# A helical minibinder against an archaeal lipoate–protein ligase

The starting design is a 94-residue helical minibinder, and its target is a lipoate–protein ligase from a Thorarchaeota archaeon, possibly just one domain of it.

Target sequence: MRSSRQPEALQRISTLQTNGTSQGDTMKKADYKVSGGKMIRVKLDVRKRRIETIRILGDFFLHPEETINEIERALLKAPIDRDSLVVRIEAAIRKNNAVLIGAQPDDIAIAILMADGSV

Starting binder sequence: QELEEIERLLYRFRSDPDESEELKEAIKERLKEVARERFADEDDEDDEAYRRFQQRHSSIETLLDYLASPSASDDKREKLYRILVRLIRLILAQ

Predicted complex (target, then binder):
């Protein structure tokens, strides 16, 4: 038997750690393990308390797969506020008739707050 | 053929909730074997096809875990099972 691969190694690829940004405003990150669920990884840049860029990764199930792009887009310029984040995530999921398993919209919002340092 | 074997496992997985944990693991193992056969070189981690396969593989495992769970909602099980079958066929068909 050959050595097994780690198929859920959704590796974040980040070499942009301090380049060209103010100190402390480089990409903020969090890994959030959902109890009984999957891992959510967030990479976040915040300007004036609003999301400037965001990437959401993880081994949760989301179908259609393209829905993640719509969620990220819906979060642009969102205030760092749990309820506002949840509303936007839920709306994107509903608009795309998507199925999310292994994480809830609130779990994604928590991961964003963790990345920002708010929780 | 690999397709027939995996389809047999999926049918039993859907039909027999008492065996669903064991059948889930059998399906996962068969999919890992397919991954090893298809991507034997392993120097392609930057390859977009490999990354897409891995993302789909991880998603399939999450869906299998959910459907094997006793708390899975019955009113969505048929839809999710059909999605599962489609994703597995997609990953096997190349």
């Amino acid at each position: 038997m050959r050595s097994s691969r780690q198929p859920e190694a959704l590796q974040r690829i980040s070499t942009l750690q301090t380049n060209g940004t103010s100190q402390g405003d480089t990409m903020k990150k969090a890994d959030y393990k959902v109890s009984g669920g999957k891992m959510i990884r967030v990479k976040l840049d915040v300007r004036k308390r609003r999301i400037e860029t965001i990437r959401i990764l993880g081994d949760f199930f989301l179908h259609p797969e393209e829905t993640i792009n719509e969620i990220e887009r819906a979060l642009l310029k969102a205030p760092i506020d749990r309820d506002s984040l949840v509303v936007r995530i839920e709306a994107a999921i509903r608009k795309n008739n998507a199925v999310l398993i292994g994480a809830q919209p609130d779990d994604i919002a928590i991961a964003i707050l963790m990345a920002d340092g708010s929780v | 053929q690999e397709l027939e074997e995996i389809e047999r496992l999926l049918y039993r997985f859907r039909s027999d909730p008492d065996e669903s944990e064991e059948l889930k693991e059998a399906i996962k193992e068969r999919l890992k074997e397919v991954a090893r056969e298809r991507f034997a070189d392993e120097d392609d981690e930057d390859d977009e096809a490999y990354r897409r396969f891995q993302q789909r593989h991880s998603s399939i495992e999450t869906l299998l875990d959910y459907l094997a769970s006793p708390s899975a909602s019955d009113d969505k099980r048929e839809k999710l099972y059909r999605i599962l079958v489609r994703l597995i066929r997609l990953i096997l068909a190349q």

The binder lays helices 3 and 4 against the target's strands and neighbouring loops. Binder S59, T62, L63 and I83 surround target F61, and I83 also meets target H63. Binder T62, Y66 and L80 rest on target I101, with L80 extending to target V99. Salt bridges join binder R56 to target E65 and binder D65 to target K38, and T62 hydrogen-bonds to the backbone of target D59.

All structures and outcomes here are computed predictions, untested by experiment. Each round changes the binder and compares the result with the best design so far, the incumbent.

## Round 1: Q55L

Binder Q55, on helix 3, has no steady target contact. With leucine there, predicted binding gets worse. The model finds no reliable placement for the variant, and the starting contacts do not explain why.

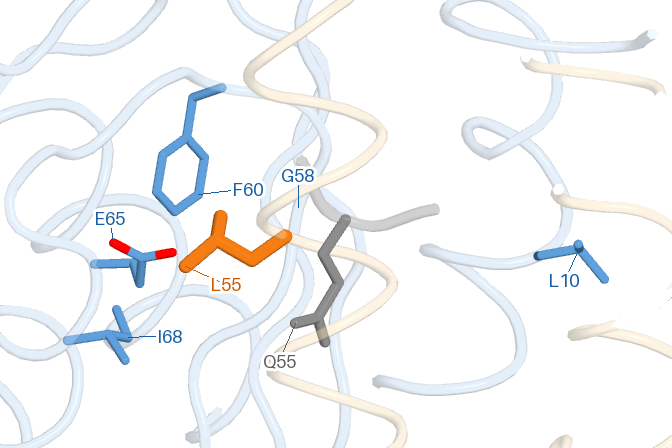
Q55L near target G58, F60 and E65, with the old side chain gray, the new one orange and target residues blue. In every panel, a dashed line is a polar contact in that particular model; the description keeps to bonds found in a majority of the models.

## Round 2: E29D

Binder E29, on helix 2, makes no lasting contact with the target. The E29D form is predicted to perform on a par with the incumbent. The pose shifts, but the shorter acid also stays out of contact.

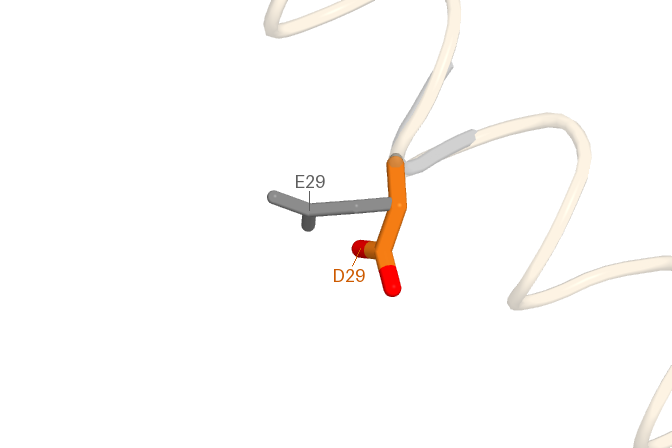
E29D, with the old binder laid onto the new pose and no target residue close enough to draw.

## Round 3: E42Q/S58T

Binder E42 lies in a loop, free of the target, while S58 on helix 3 grazes target D59. After both changes, predicted affinity holds. Q42 remains free and T58 packs against target D59 in a shifted pose, without evident gain.

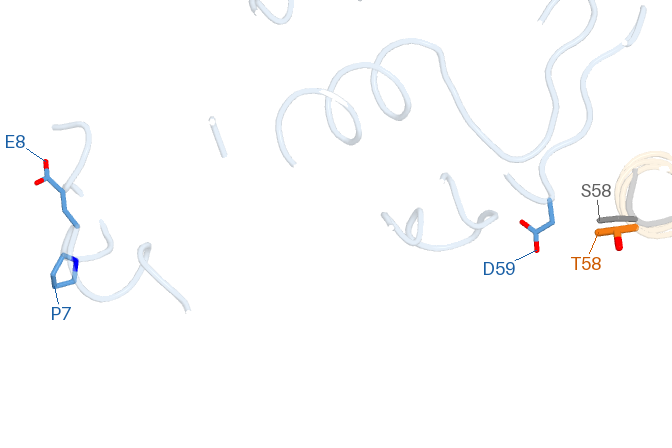
S58T beside target P7, E8 and D59.

## Round 4: T62D/I83N

Binder T62 packs against target K38, F61 and I101 and bonds to the target D59 backbone; I83 covers target F61 and H63. With this pair, modelled binding gets worse, and no trustworthy pose emerges. Putting a charge and an amide against largely nonpolar surface is probably costly, though their shares cannot be separated.

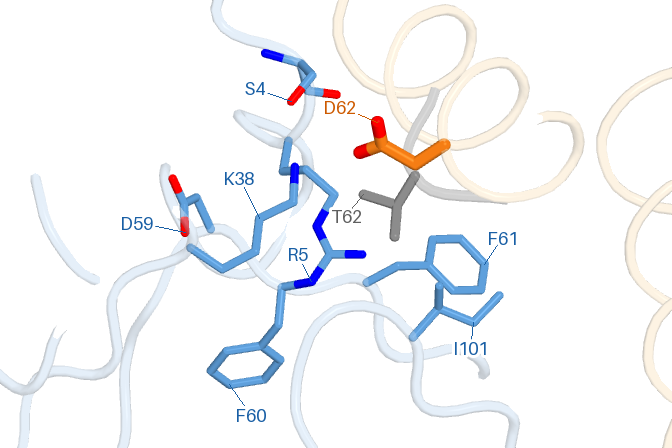
T62D among target K38, D59, F60, F61 and I101.

## Round 5: R56H/E61F

On helix 3, binder R56 pairs with target E65, while binder E61 has no regular partner on the target. The double variant is expected to match the incumbent. The pose moves and neither new residue holds a contact, suggesting that this salt bridge is dispensable.

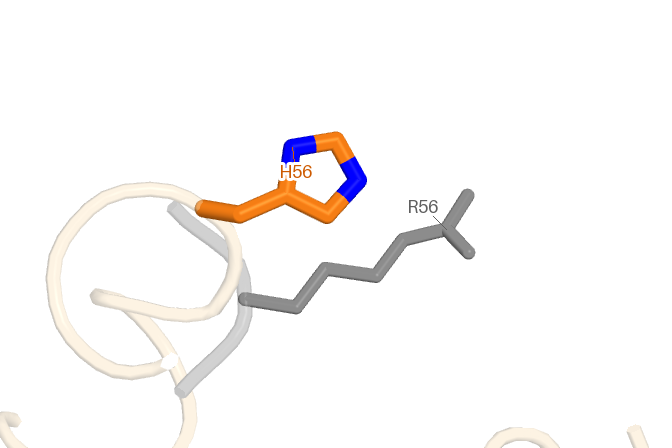
R56H, with the old binder laid onto the new pose and no target residue in drawing range.

## Round 6: I83Y

Binder I83, on helix 4, sits against target F61 and H63. With tyrosine, predicted affinity decreases. The model cannot dock the variant with confidence, perhaps because the large, hydroxyl-tipped ring fits poorly where a compact hydrocarbon sat.

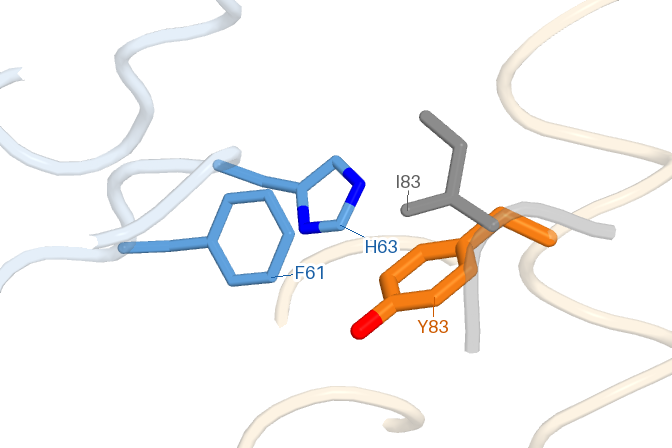
I83Y next to target F61 and H63.

## Round 7: T62E

Binder T62 touches target K38, D59, F61 and I101. When it becomes glutamate, computed binding gets worse, and the pose is uncertain. Both acids tried here would give up threonine's hydroxyl and methyl and bring negative charge near target D59, which plausibly outweighs any attraction to target K38.

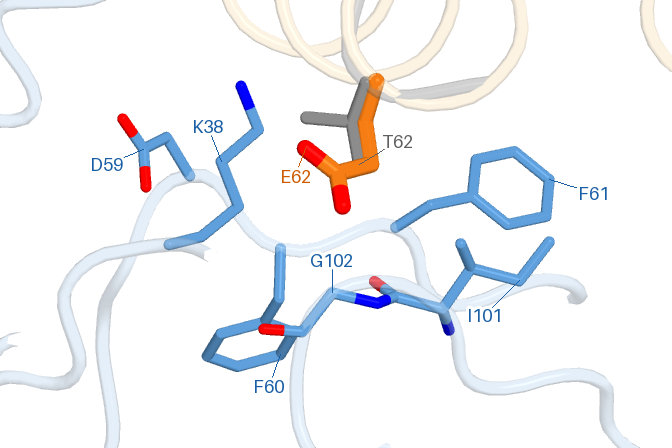
T62E, laid onto the earlier design's pose, near target K38, D59, F61 and I101.

## Round 8: R36A/E42K

Neither binder R36, on helix 2, nor loop residue E42 engages the target. The R36A/E42K form performs about like the incumbent in the model. Although the pose shifts, neither replacement finds a partner, so these charges seem to matter little.

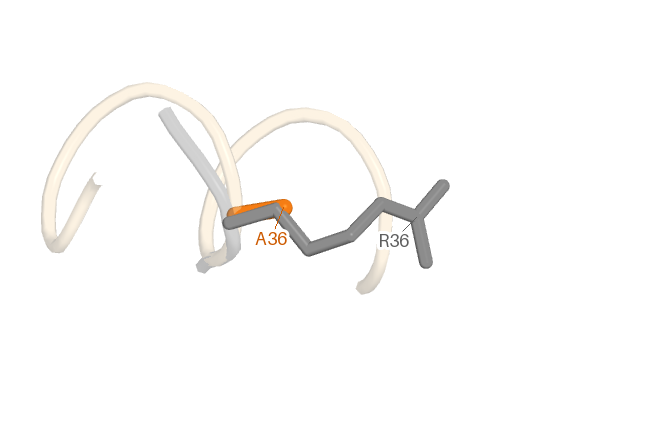
R36A, with the old binder laid onto the new pose and no target residue near enough to show.

## Round 9: R86K

Binder R86, on helix 4, only brushes target H63. With lysine, expected affinity holds. That faint contact disappears, so it probably contributes little.

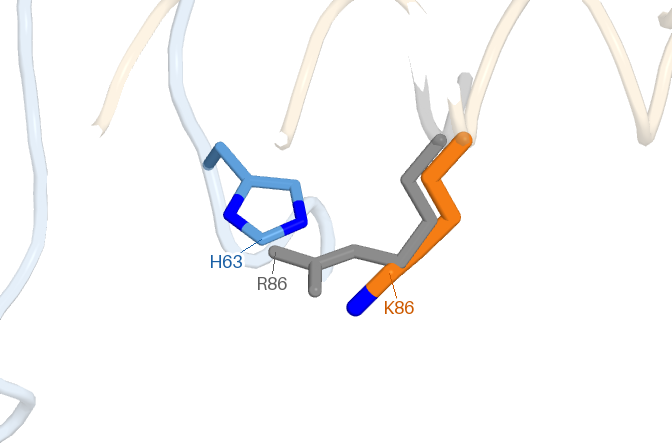
R86K near target H63.

## Round 10: K32R

Binder K32, on helix 2, has no persistent target contact. With arginine, predicted binding gets better, and K32R joins the incumbent. The pose shifts, but R32 gains no steady partner, so the contacts leave this improvement unexplained.

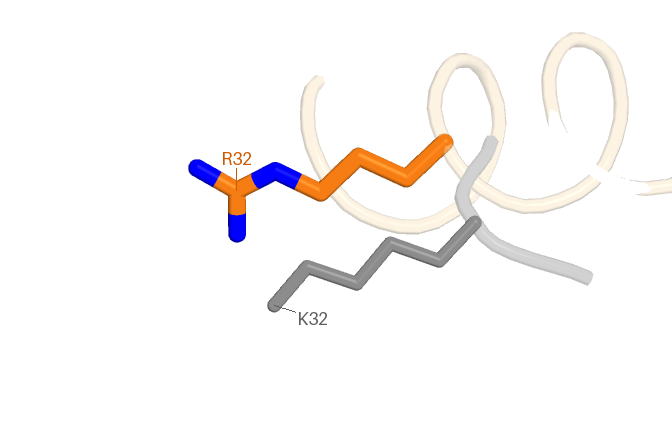
K32R, with no target residue close enough to draw.

## Round 11: S59G

Binder S59, on helix 3, packs against target F61. The S59G form is predicted to perform far better than the incumbent and replaces it. G59 lightly touches target D59, F60 and F61. Glycine usually destabilizes a helix, but here losing the side chain may let the helix settle closer to the target.

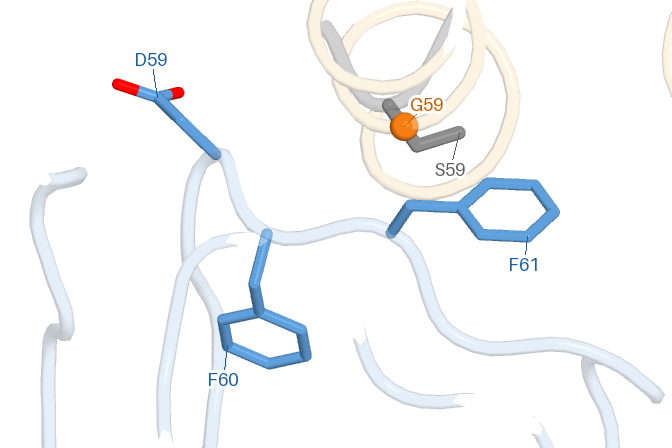
S59G facing target D59, F60 and F61.

## Round 12: S58L

In the incumbent, binder S58 rests against target D59. As a result of S58L, modelled affinity is essentially unchanged. Leucine keeps that contact and reaches target L10 as the pose shifts. As with threonine earlier, extra bulk seems tolerated but unrewarded.

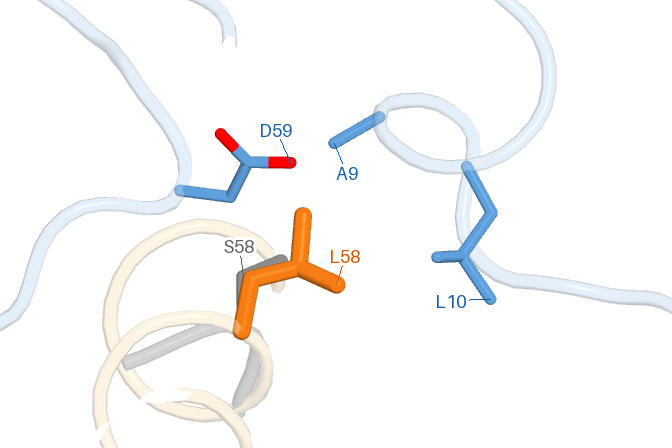
S58L near target A9, L10 and D59, with the old binder laid onto the new pose.

## Round 13: Y66V

Binder Y66, on helix 3, lies against target I101. With valine, predicted binding gets much worse. V66 still reaches target I101, but the pose shifts. Binder Q55 and T62 lose their hydrogen bonds to the backbone of target G58 and D59, respectively, and T62 stops packing on target K38. Binder K79 gains contacts with target N97 and V99, which fail to compensate. The ring's bulk probably helps hold the whole helix in position.

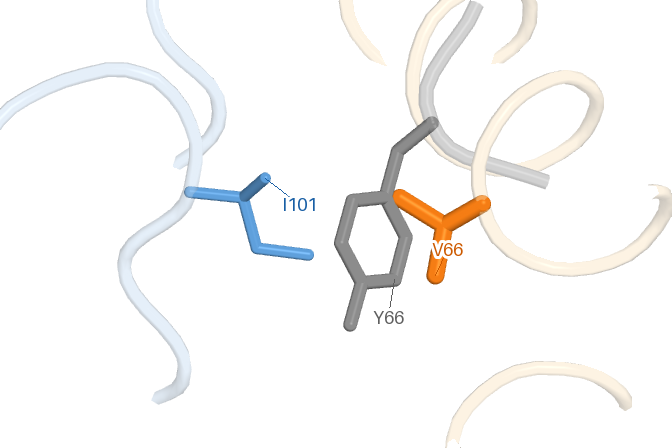
Y66V beside target I101.

## Round 14: E2I

Binder E2, on helix 1, is clear of the target. The E2I form is computed to be level with the incumbent. Isoleucine likewise makes no contact, so its nonpolar surface has no target partner to cover.

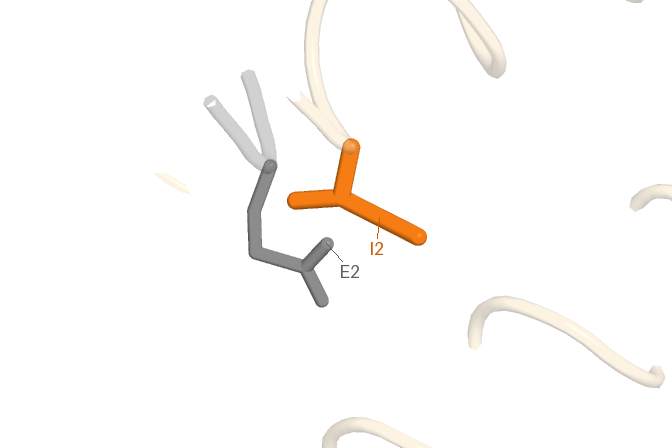
E2I, with no target residue within drawing range.

## Round 15: L87I

Binder L87, on helix 4, leans on target F61. With isoleucine, predicted affinity holds. I87 keeps the contact, so either isomer seems to serve. Elsewhere, binder L80 leaves target I101, while binder R51 moves away from the like-charged target R55.

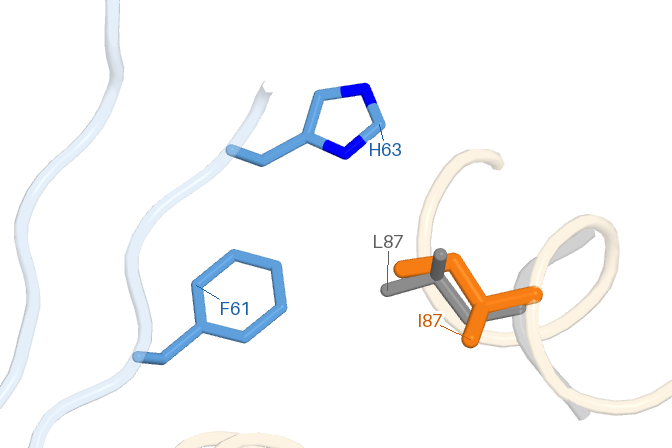
L87I near target F61 and H63, with the old binder laid onto the new pose.

## Round 16: L63M

Binder L63, on helix 3, packs against target F61. With methionine, modelled binding gets worse. M63 touches both target F61 and I101, and binder L80 picks up target V99. Added contacts need not mean a better fit: the longer, flexible chain may fill this space less neatly than leucine.

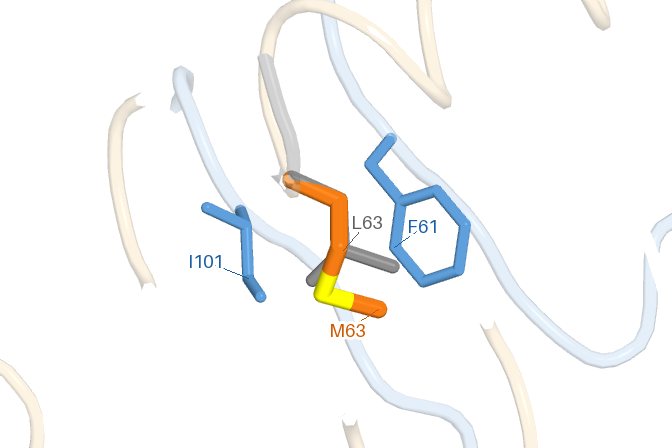
M63 from the L63M change beside target F61 and I101, with the old binder laid onto the new pose.

## Round 17: R51V/R86T

Binder R51, on helix 3, sits near the similarly positive target R55, and binder R86 skims target H63. The double variant is predicted to outperform the incumbent, and both changes are kept. V51 packs on target L57, while T86 has no steady contact. Trading repulsion for nonpolar packing is a plausible reason, but neither change is tested alone.

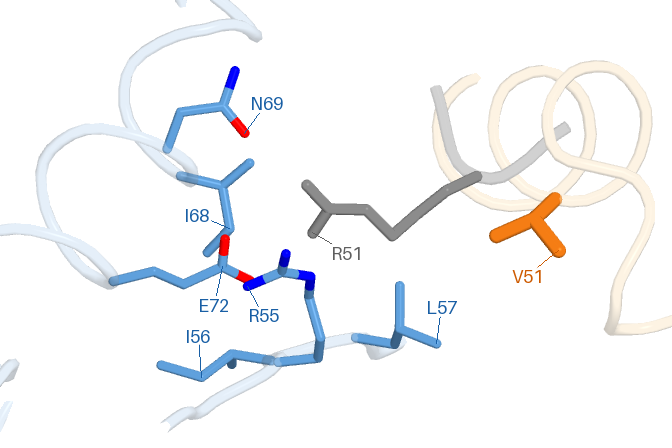
R51V near target R55, I56, L57 and I68.

## Round 18: L63F

Binder L63 again starts out against target F61. With phenylalanine, predicted affinity decreases sharply. F63 reaches target F61 and I101, but the salt bridge from binder D65 to target K38 breaks, binder T62 loses target F60, and binder L80 loses target I101. Like methionine, the ring extends beyond leucine's reach, and its rigid bulk probably disturbs the neighbours more.

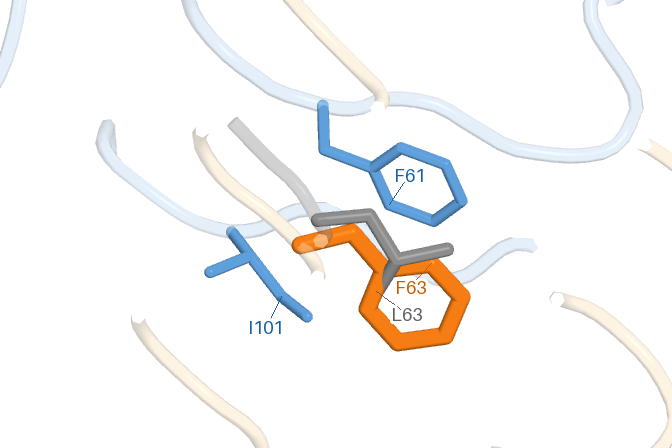
L63F beside target F61 and I101, with the old binder laid onto the new pose.

## The resulting design

The best design overall carries K32R, R51V, S59G and R86T. It is predicted to bind far better than the starting design, with a confidently modelled interface.

Final binder sequence: QELEEIERLLYRFRSDPDESEELKEAIKERLREVARERFADEDDEDDEAYVRFQQRHSGIETLLDYLASPSASDDKREKLYRILVTLIRLILAQ

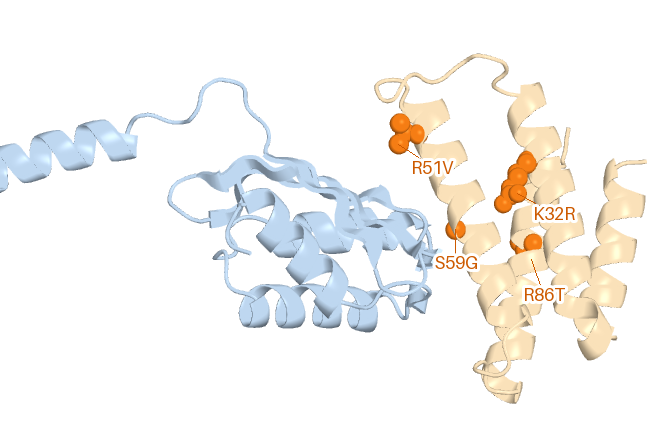
The final complex, with the target pale blue, the binder pale orange and the side chains that differ from the start as orange spheres.

## What this target wants from a binder

The predictions favor closely fitted nonpolar packing over target F61, H63, V99 and I101, supplied by binder L63, Y66, L80, I83 and L87. They prefer leucine at binder position 63, a large ring at 66 and a compact hydrophobic residue at 83, while 87 accepts leucine or isoleucine. Beside target D59, F60 and F61, they favor glycine at binder position 59 and threonine at 62, which combines packing with hydrogen bonds to target K38 and the D59 backbone.

Around this core, binder Q55 bonds to the target G58 backbone, and binder D65 and E45 pair with target K38 and R41. The bridge from binder R56 to target E65 appears optional. Valine at binder position 51 suits target L57, though its predicted benefit is seen only together with T86, and R32 helps for reasons the contacts do not reveal.

The models argue against acids at binder position 62, methionine or phenylalanine at 63, valine at 66, tyrosine at 83 and leucine at 55. On this surface, they tend to reward a good fit over extra reach.